# Designing a minibinder for an L7ae-like ribosomal protein

The target is the 50S ribosomal protein L7ae-like protein from Oscillospiraceae.

Target sequence: MTPDLSTCRKVAGIKQTMRALREHRAEKLYIACDADPAVLAPIEALAREENIEIDDRATMAQLGHSAGIAVGAAVIAVLRN

Starting binder: GPEIVREYRFQLSEDTDLDAIIYYNEDIKDENKRYYAALFMDRKGEDPMQIENGEQKPSEEEVYLYILDMVKFLKEQ

All structures and binding outcomes here are computed, and none has been checked by experiment.

## The binder's strands and adjoining loop

Does R43N+Q56M+F73V bind more tightly or more loosely than the starting design, our initial reference?

Prediction: More loosely. The replacements remove binder Arg43's salt bridge to target Asp36, alter Gln56 beside target Ala70 and Val71, and shrink Phe73, which rests on target Ile14 and Lys15. The candidate cannot be placed reliably, so its new contacts are unknown.

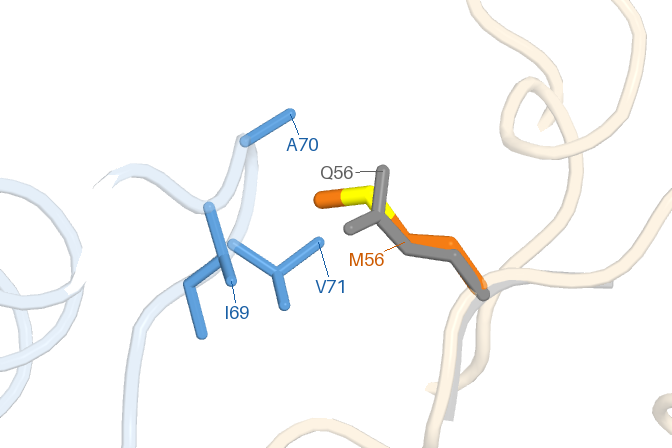
Q56M overlaid on the reference pose near target Ile69, Ala70 and Val71, with the old side chain gray, the new orange and target residues blue. Throughout, dashed lines are the polar contacts of just the one model drawn; the description keeps to bonds found in a majority of the models.

Is it true that M49Y+Q50I+I51F leaves binding unaffected?

Prediction: No, binding drops. This stretch of the binder's fourth strand lies against target Ala35 through Pro37, Val39 and Met60. The candidate's position is uncertain, but two added aromatic rings may crowd that surface.

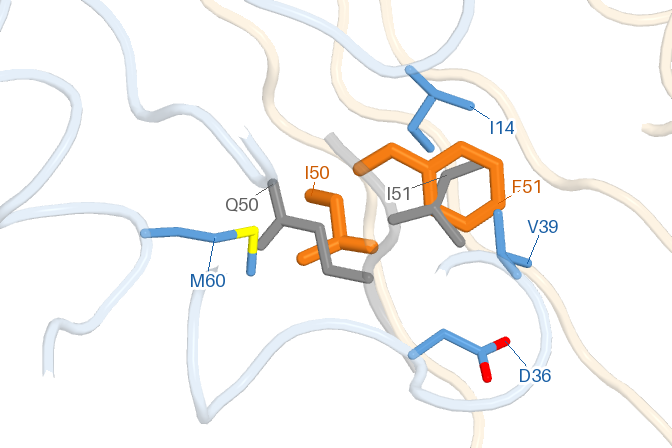
Q50I+I51F overlaid on the reference pose near target Ile14, Asp36, Val39 and Met60.

If built, would R43Y+M49K+N53D+E62D beat the reference?

Prediction: Most likely, yes, and it becomes the reference. Binder Tyr43 trades the salt bridge for a hydrogen bond and packing with target Asp36, which binder Lys49 also touches. Binder Asp53 keeps asparagine's packing and adds a hydrogen bond to target Gly72's backbone, plausibly anchoring the strand. Binder position 62 makes no lasting contact.

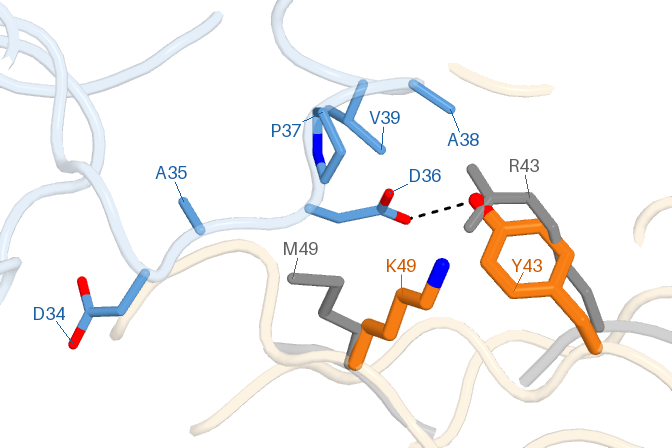
R43Y+M49K beside target Asp34 through Val39.

How does Q50F+G54Q+E55D+Q56H fare against the reference?

Prediction: Far worse, with no dependable placement. In the reference, binder Gln50 pairs backbones with target Asp36, while the binder's loop reaches target Gln16, Ala70 and Val71. A bulky ring or the loss of flexible glycine could upset this arrangement.

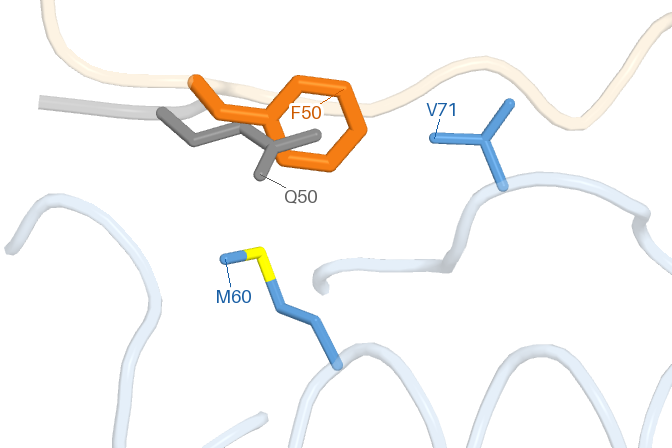
Q50F with target Met60 and Val71.

Would Q50F+D53L+M70W be a step backward?

Prediction: Yes, a large one. Leucine cannot reproduce binder Asp53's side-chain hydrogen bond to target Gly72, and large rings replace flexible side chains against target Met60 and Lys15. Any of these could explain why no convincing complex emerges.

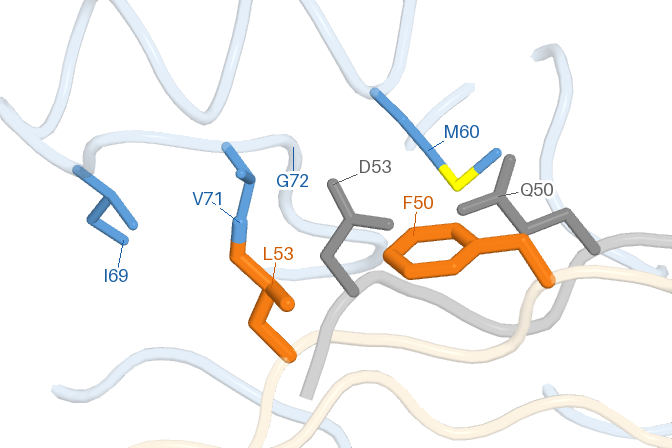
Q50F+D53L with target Met60, Val71 and Gly72.

## The fourth strand and the helix facing target Lys15

Does D19I+I51V+Y66D bind more tightly or more loosely than the reference?

Prediction: Far more tightly, and it is carried forward. Binder Asp66 forms a salt bridge with target Lys15, where tyrosine had no stable contact. The smaller Val51 still touches target Val39, and binder position 19 stays uninvolved. Binder Glu52 gains a hydrogen bond to target Ala74's backbone, and binder Asp53 pairs backbones with target Gly72. The strand may be seating better, though no replacement earns sole credit.

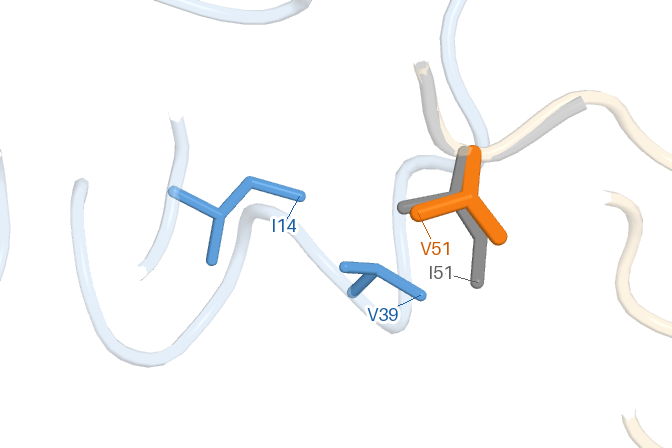
I51V with target Ile14 and Val39.

Is binding unaffected by Q50S+E52V+D66W?

Prediction: No, it drops sharply. Binder Ser50 loses the packing on target Met60, and Trp66 loses the salt bridge. Binder Val52 pairs backbones with target Ala74 but lacks glutamate's bond to target Ile14. Binder Asp53 takes that partner and abandons its bonds to target Gly72, suggesting a shifted strand.

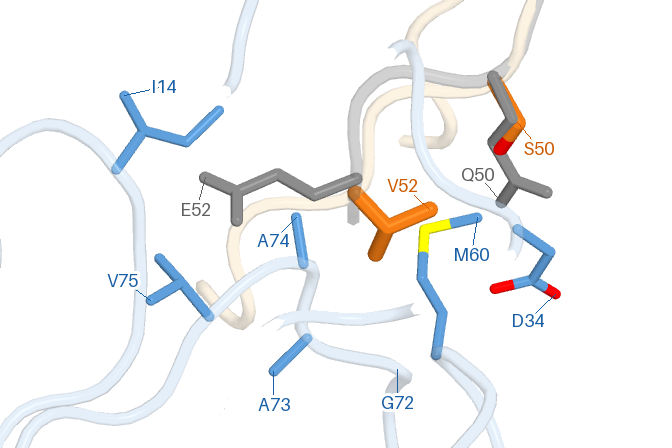
Q50S+E52V with target Ile14, Met60 and Gly72 through Val75.

Would K49I+Q50K+K75R outperform the reference?

Prediction: Probably not; they are about even, and the reference stays. Binder positions 49 and 50 keep their contacts with target Asp36 and Met60, and binder position 75 remains outside the interface. Lysine's long, flexible chain apparently substitutes adequately for glutamine's.

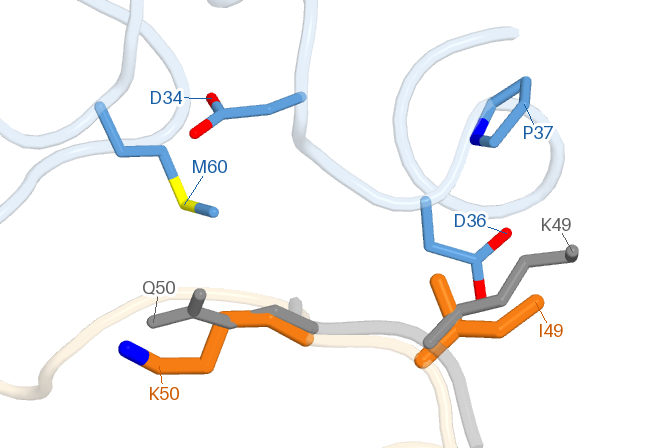
K49I+Q50K with target Asp36, Pro37 and Met60.

How does Y43F+E52L+D53I+M70E compare with the reference?

Prediction: It fares far worse, and its placement is unresolved. Binder positions 43, 52 and 53 lose the side-chain oxygens that bond to target Asp36 and the target backbone, a job hydrophobic groups cannot do. Adding an acid near target Lys15 apparently fails to compensate.

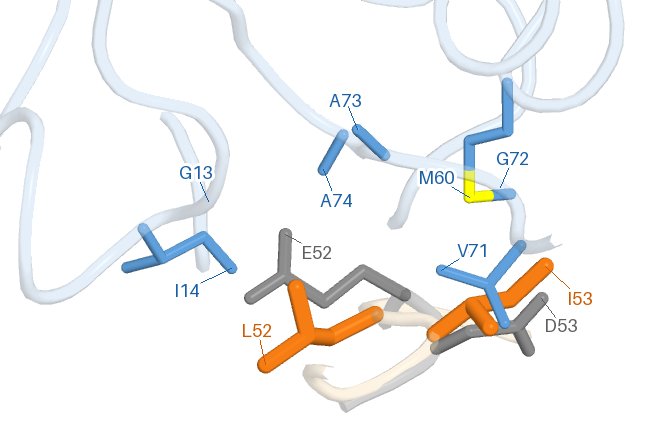
E52L+D53I overlaid on the reference pose near target Ile14, Gly72 and Ala74.

Would L39F+Q50R set the binder back?

Prediction: No, it is a step forward and the new reference. Binder Arg50 keeps glutamine's backbone bond with target Asp36 and packing on target Met60. Binder position 39 makes no lasting contact, and binder Asp66 loses its salt bridge, so the contacts do not explain the gain.

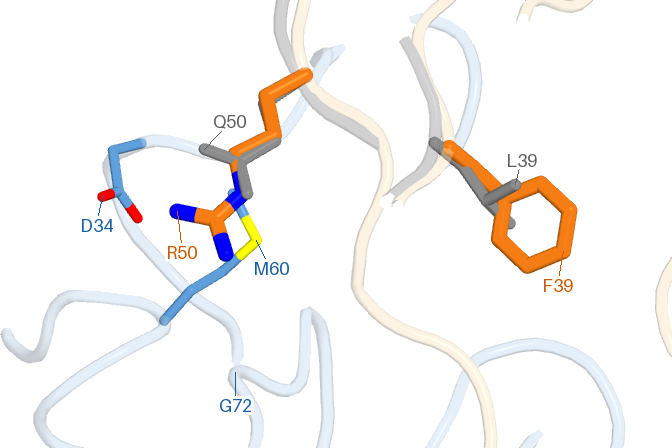
L39F+Q50R with target Asp34, Met60 and Gly72.

Does Y43F+R50W+Q56L tighten or loosen binding?

Prediction: It loosens it greatly. Binder positions 43 and 50 lose their hydrogen bonds to target Asp36, and Leu56 lacks glutamine's bond to target Ala70's backbone. Binder Trp50 rests on target Met60 and Gly72, and binder Gln77 gains a bond to target Arg22, but these seem poor compensation.

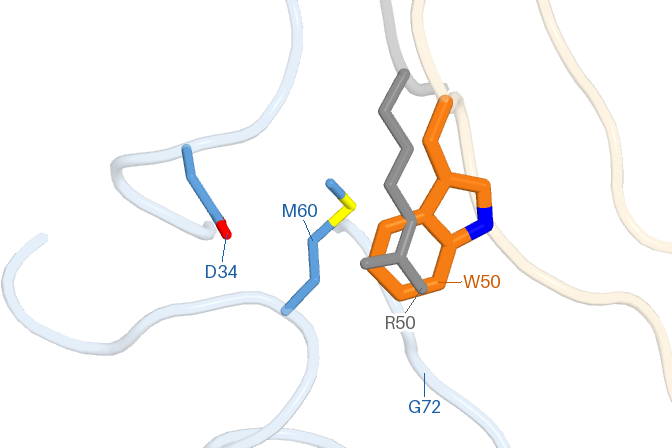
R50W with target Asp34, Met60 and Gly72.

Is it true that I28S+M41Q+E52R+D66E makes no difference to binding?

Prediction: No, binding falls steeply, leaving no trustworthy pose. Arginine reverses binder Glu52's charge and probably cannot take over its bonds to the target backbone. Binder Ile28 and Met41 also give way to polar residues, likely poorer partners for target Ala70 and Val39.

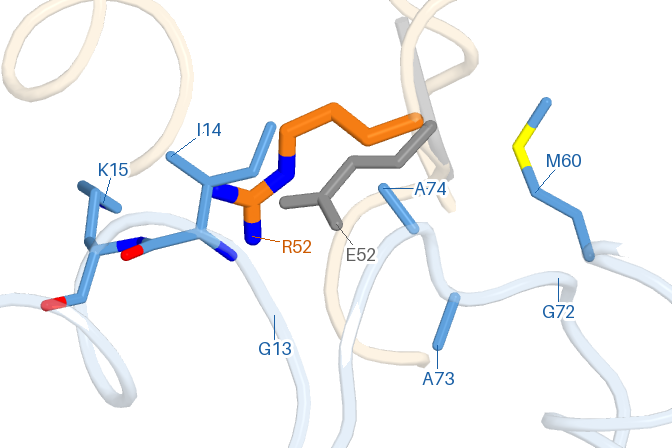
E52R overlaid on the reference pose near target Ile14, Lys15 and Ala74.

## The periphery of the interface

If built, would R6K+D17F+V63A beat the reference?

Prediction: Probably not; they are roughly level, so the reference stays. None of these binder positions touches the target consistently, before or after. Binder Asp66 regains its salt bridge without evident benefit.

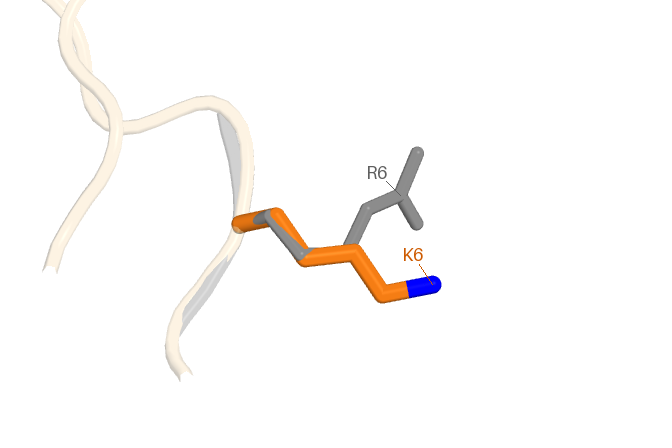
R6K, with no target residue near enough to draw.

How does Y35W+K57V+V71A fare against the reference?

Prediction: It fares better and becomes the reference. These binder positions also lack lasting target contacts. Elsewhere, binder Asp66 recovers its bridge to target Lys15, while binder Met41 leaves target Val39. The previous candidate restores the same bridge without improving, so the gain remains unexplained.

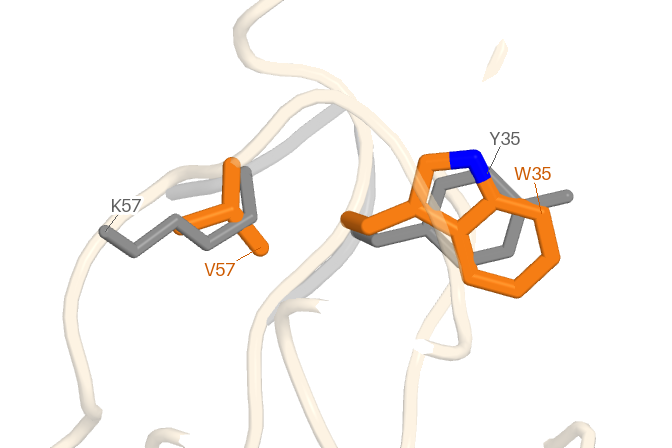
Y35W+K57V, with no target residue close enough to show.

## Around target Lys15, Met60 and Gly72

Would R50Y+D66A+M70R be a step backward?

Prediction: Yes, binding worsens greatly, and no reliable complex is found. Binder Ala66 cannot bridge to target Lys15, and Arg70 may repel the lysine that methionine rested against. A ring at binder position 50 could add to the damage.

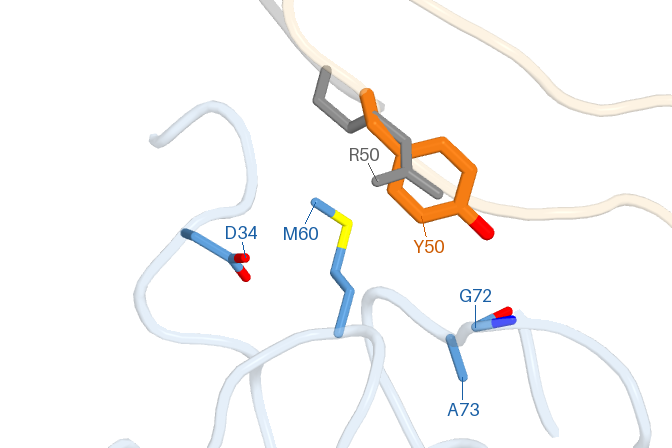
R50Y with target Asp34, Met60, Gly72 and Ala73.

Does D53A+D69S hold the target more tightly or more loosely?

Prediction: Far more loosely. Binder Ala53 still touches target Val71 but loses the side-chain and backbone bonds to target Gly72. Binder Ser69 offers target Lys15 a hydrogen bond in place of a salt bridge. Either loss could matter.

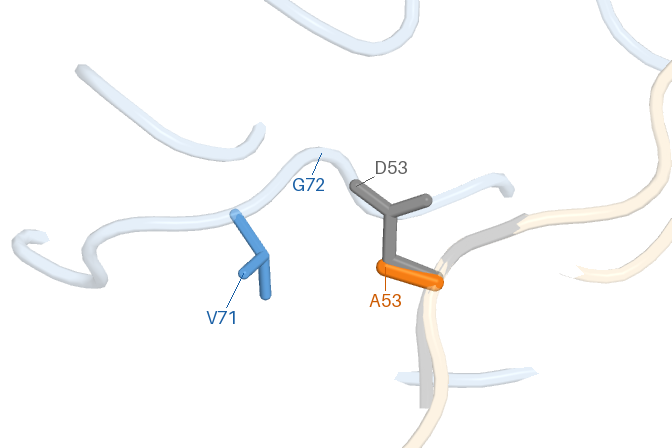
D53A with target Val71 and Gly72.

Would R50Q+D53N leave binding unchanged?

Prediction: No, it drops sharply, although both are the starting residues. Binder Gln50 keeps arginine's contacts. Binder Asn53 retains a side-chain bond to target Gly72 but loses the backbone pairing, and binder Glu52 loses its bond to target Ala74. The strand's fit seems sensitive even to modest replacements.

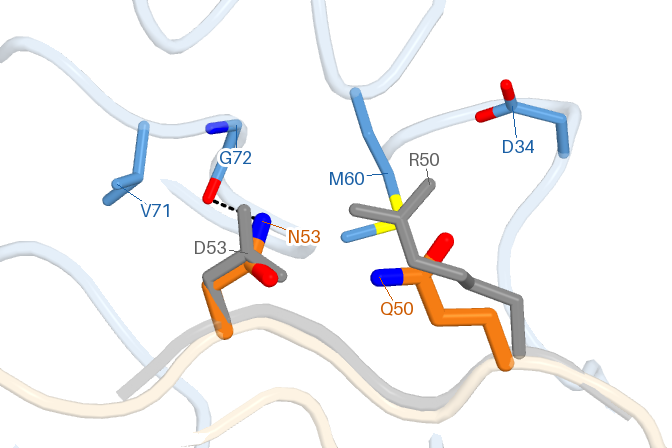
R50Q+D53N with target Asp34, Met60, Val71 and Gly72.

Would K49M+V51I+D53F beat the reference?

Prediction: Probably not; it falls far short. Binder Phe53 lies against target Val71 and Gly72 without aspartate's hydrogen bonds. Binder Met49 and Arg50 let go of target Asp36, and binder Ile51 leaves target Val39, suggesting that much of the strand is displaced.

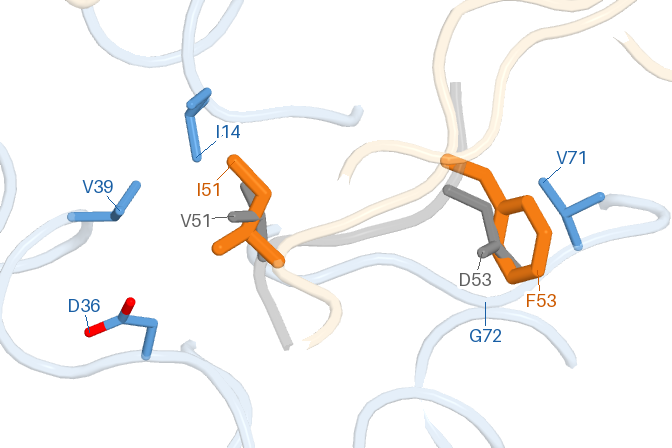
V51I+D53F with target Asp36, Val39, Val71 and Gly72.

## What this target wants from a binder

The best design combines R43Y+M49K+N53D+E62D, D19I+I51V+Y66D, L39F+Q50R and Y35W+K57V+V71A. Its interface is modelled confidently, and it is predicted to bind far better than the start.

Final sequence: GPEIVREYRFQLSEDTDLIAIIYYNEDIKDENKRWYAAFFMDYKGEDPKRVEDGEQVPSEEDVYLDILDMAKFLKEQ

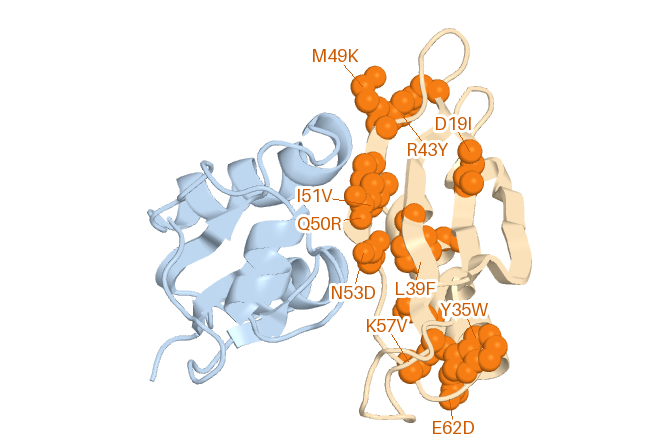
The final complex, with the target pale blue, the binder pale orange and side chains that differ from the start as orange spheres.

The predictions favor a fourth strand that hydrogen-bonds to the target's backbone: binder Glu52 to target Ile14 and Ala74, and binder Asp53 to target Gly72. Alongside these acids, they favor a compact Val51 against target Val39 and a long, flexible residue such as Arg50 against target Met60. Binder Tyr43, Lys49 and the backbone of Arg50 engage target Asp36.

On the binder's helix, the favored arrangement has acidic Asp66 and Asp69 facing target Lys15, with hydrophobic Met70 and Phe73 covering target Ile14 and Lys15. Binder Ile28, Tyr36 and Gln56 cover target Ala70 and Val71, with the glutamine adding a hydrogen bond.

The predictions discourage replacing binder Glu52 or Asp53, putting an aromatic ring at position 50, or removing the helix's acids near target Lys15. Every candidate that does so is predicted to bind far worse, though each carries several replacements, so the individual costs remain inferences.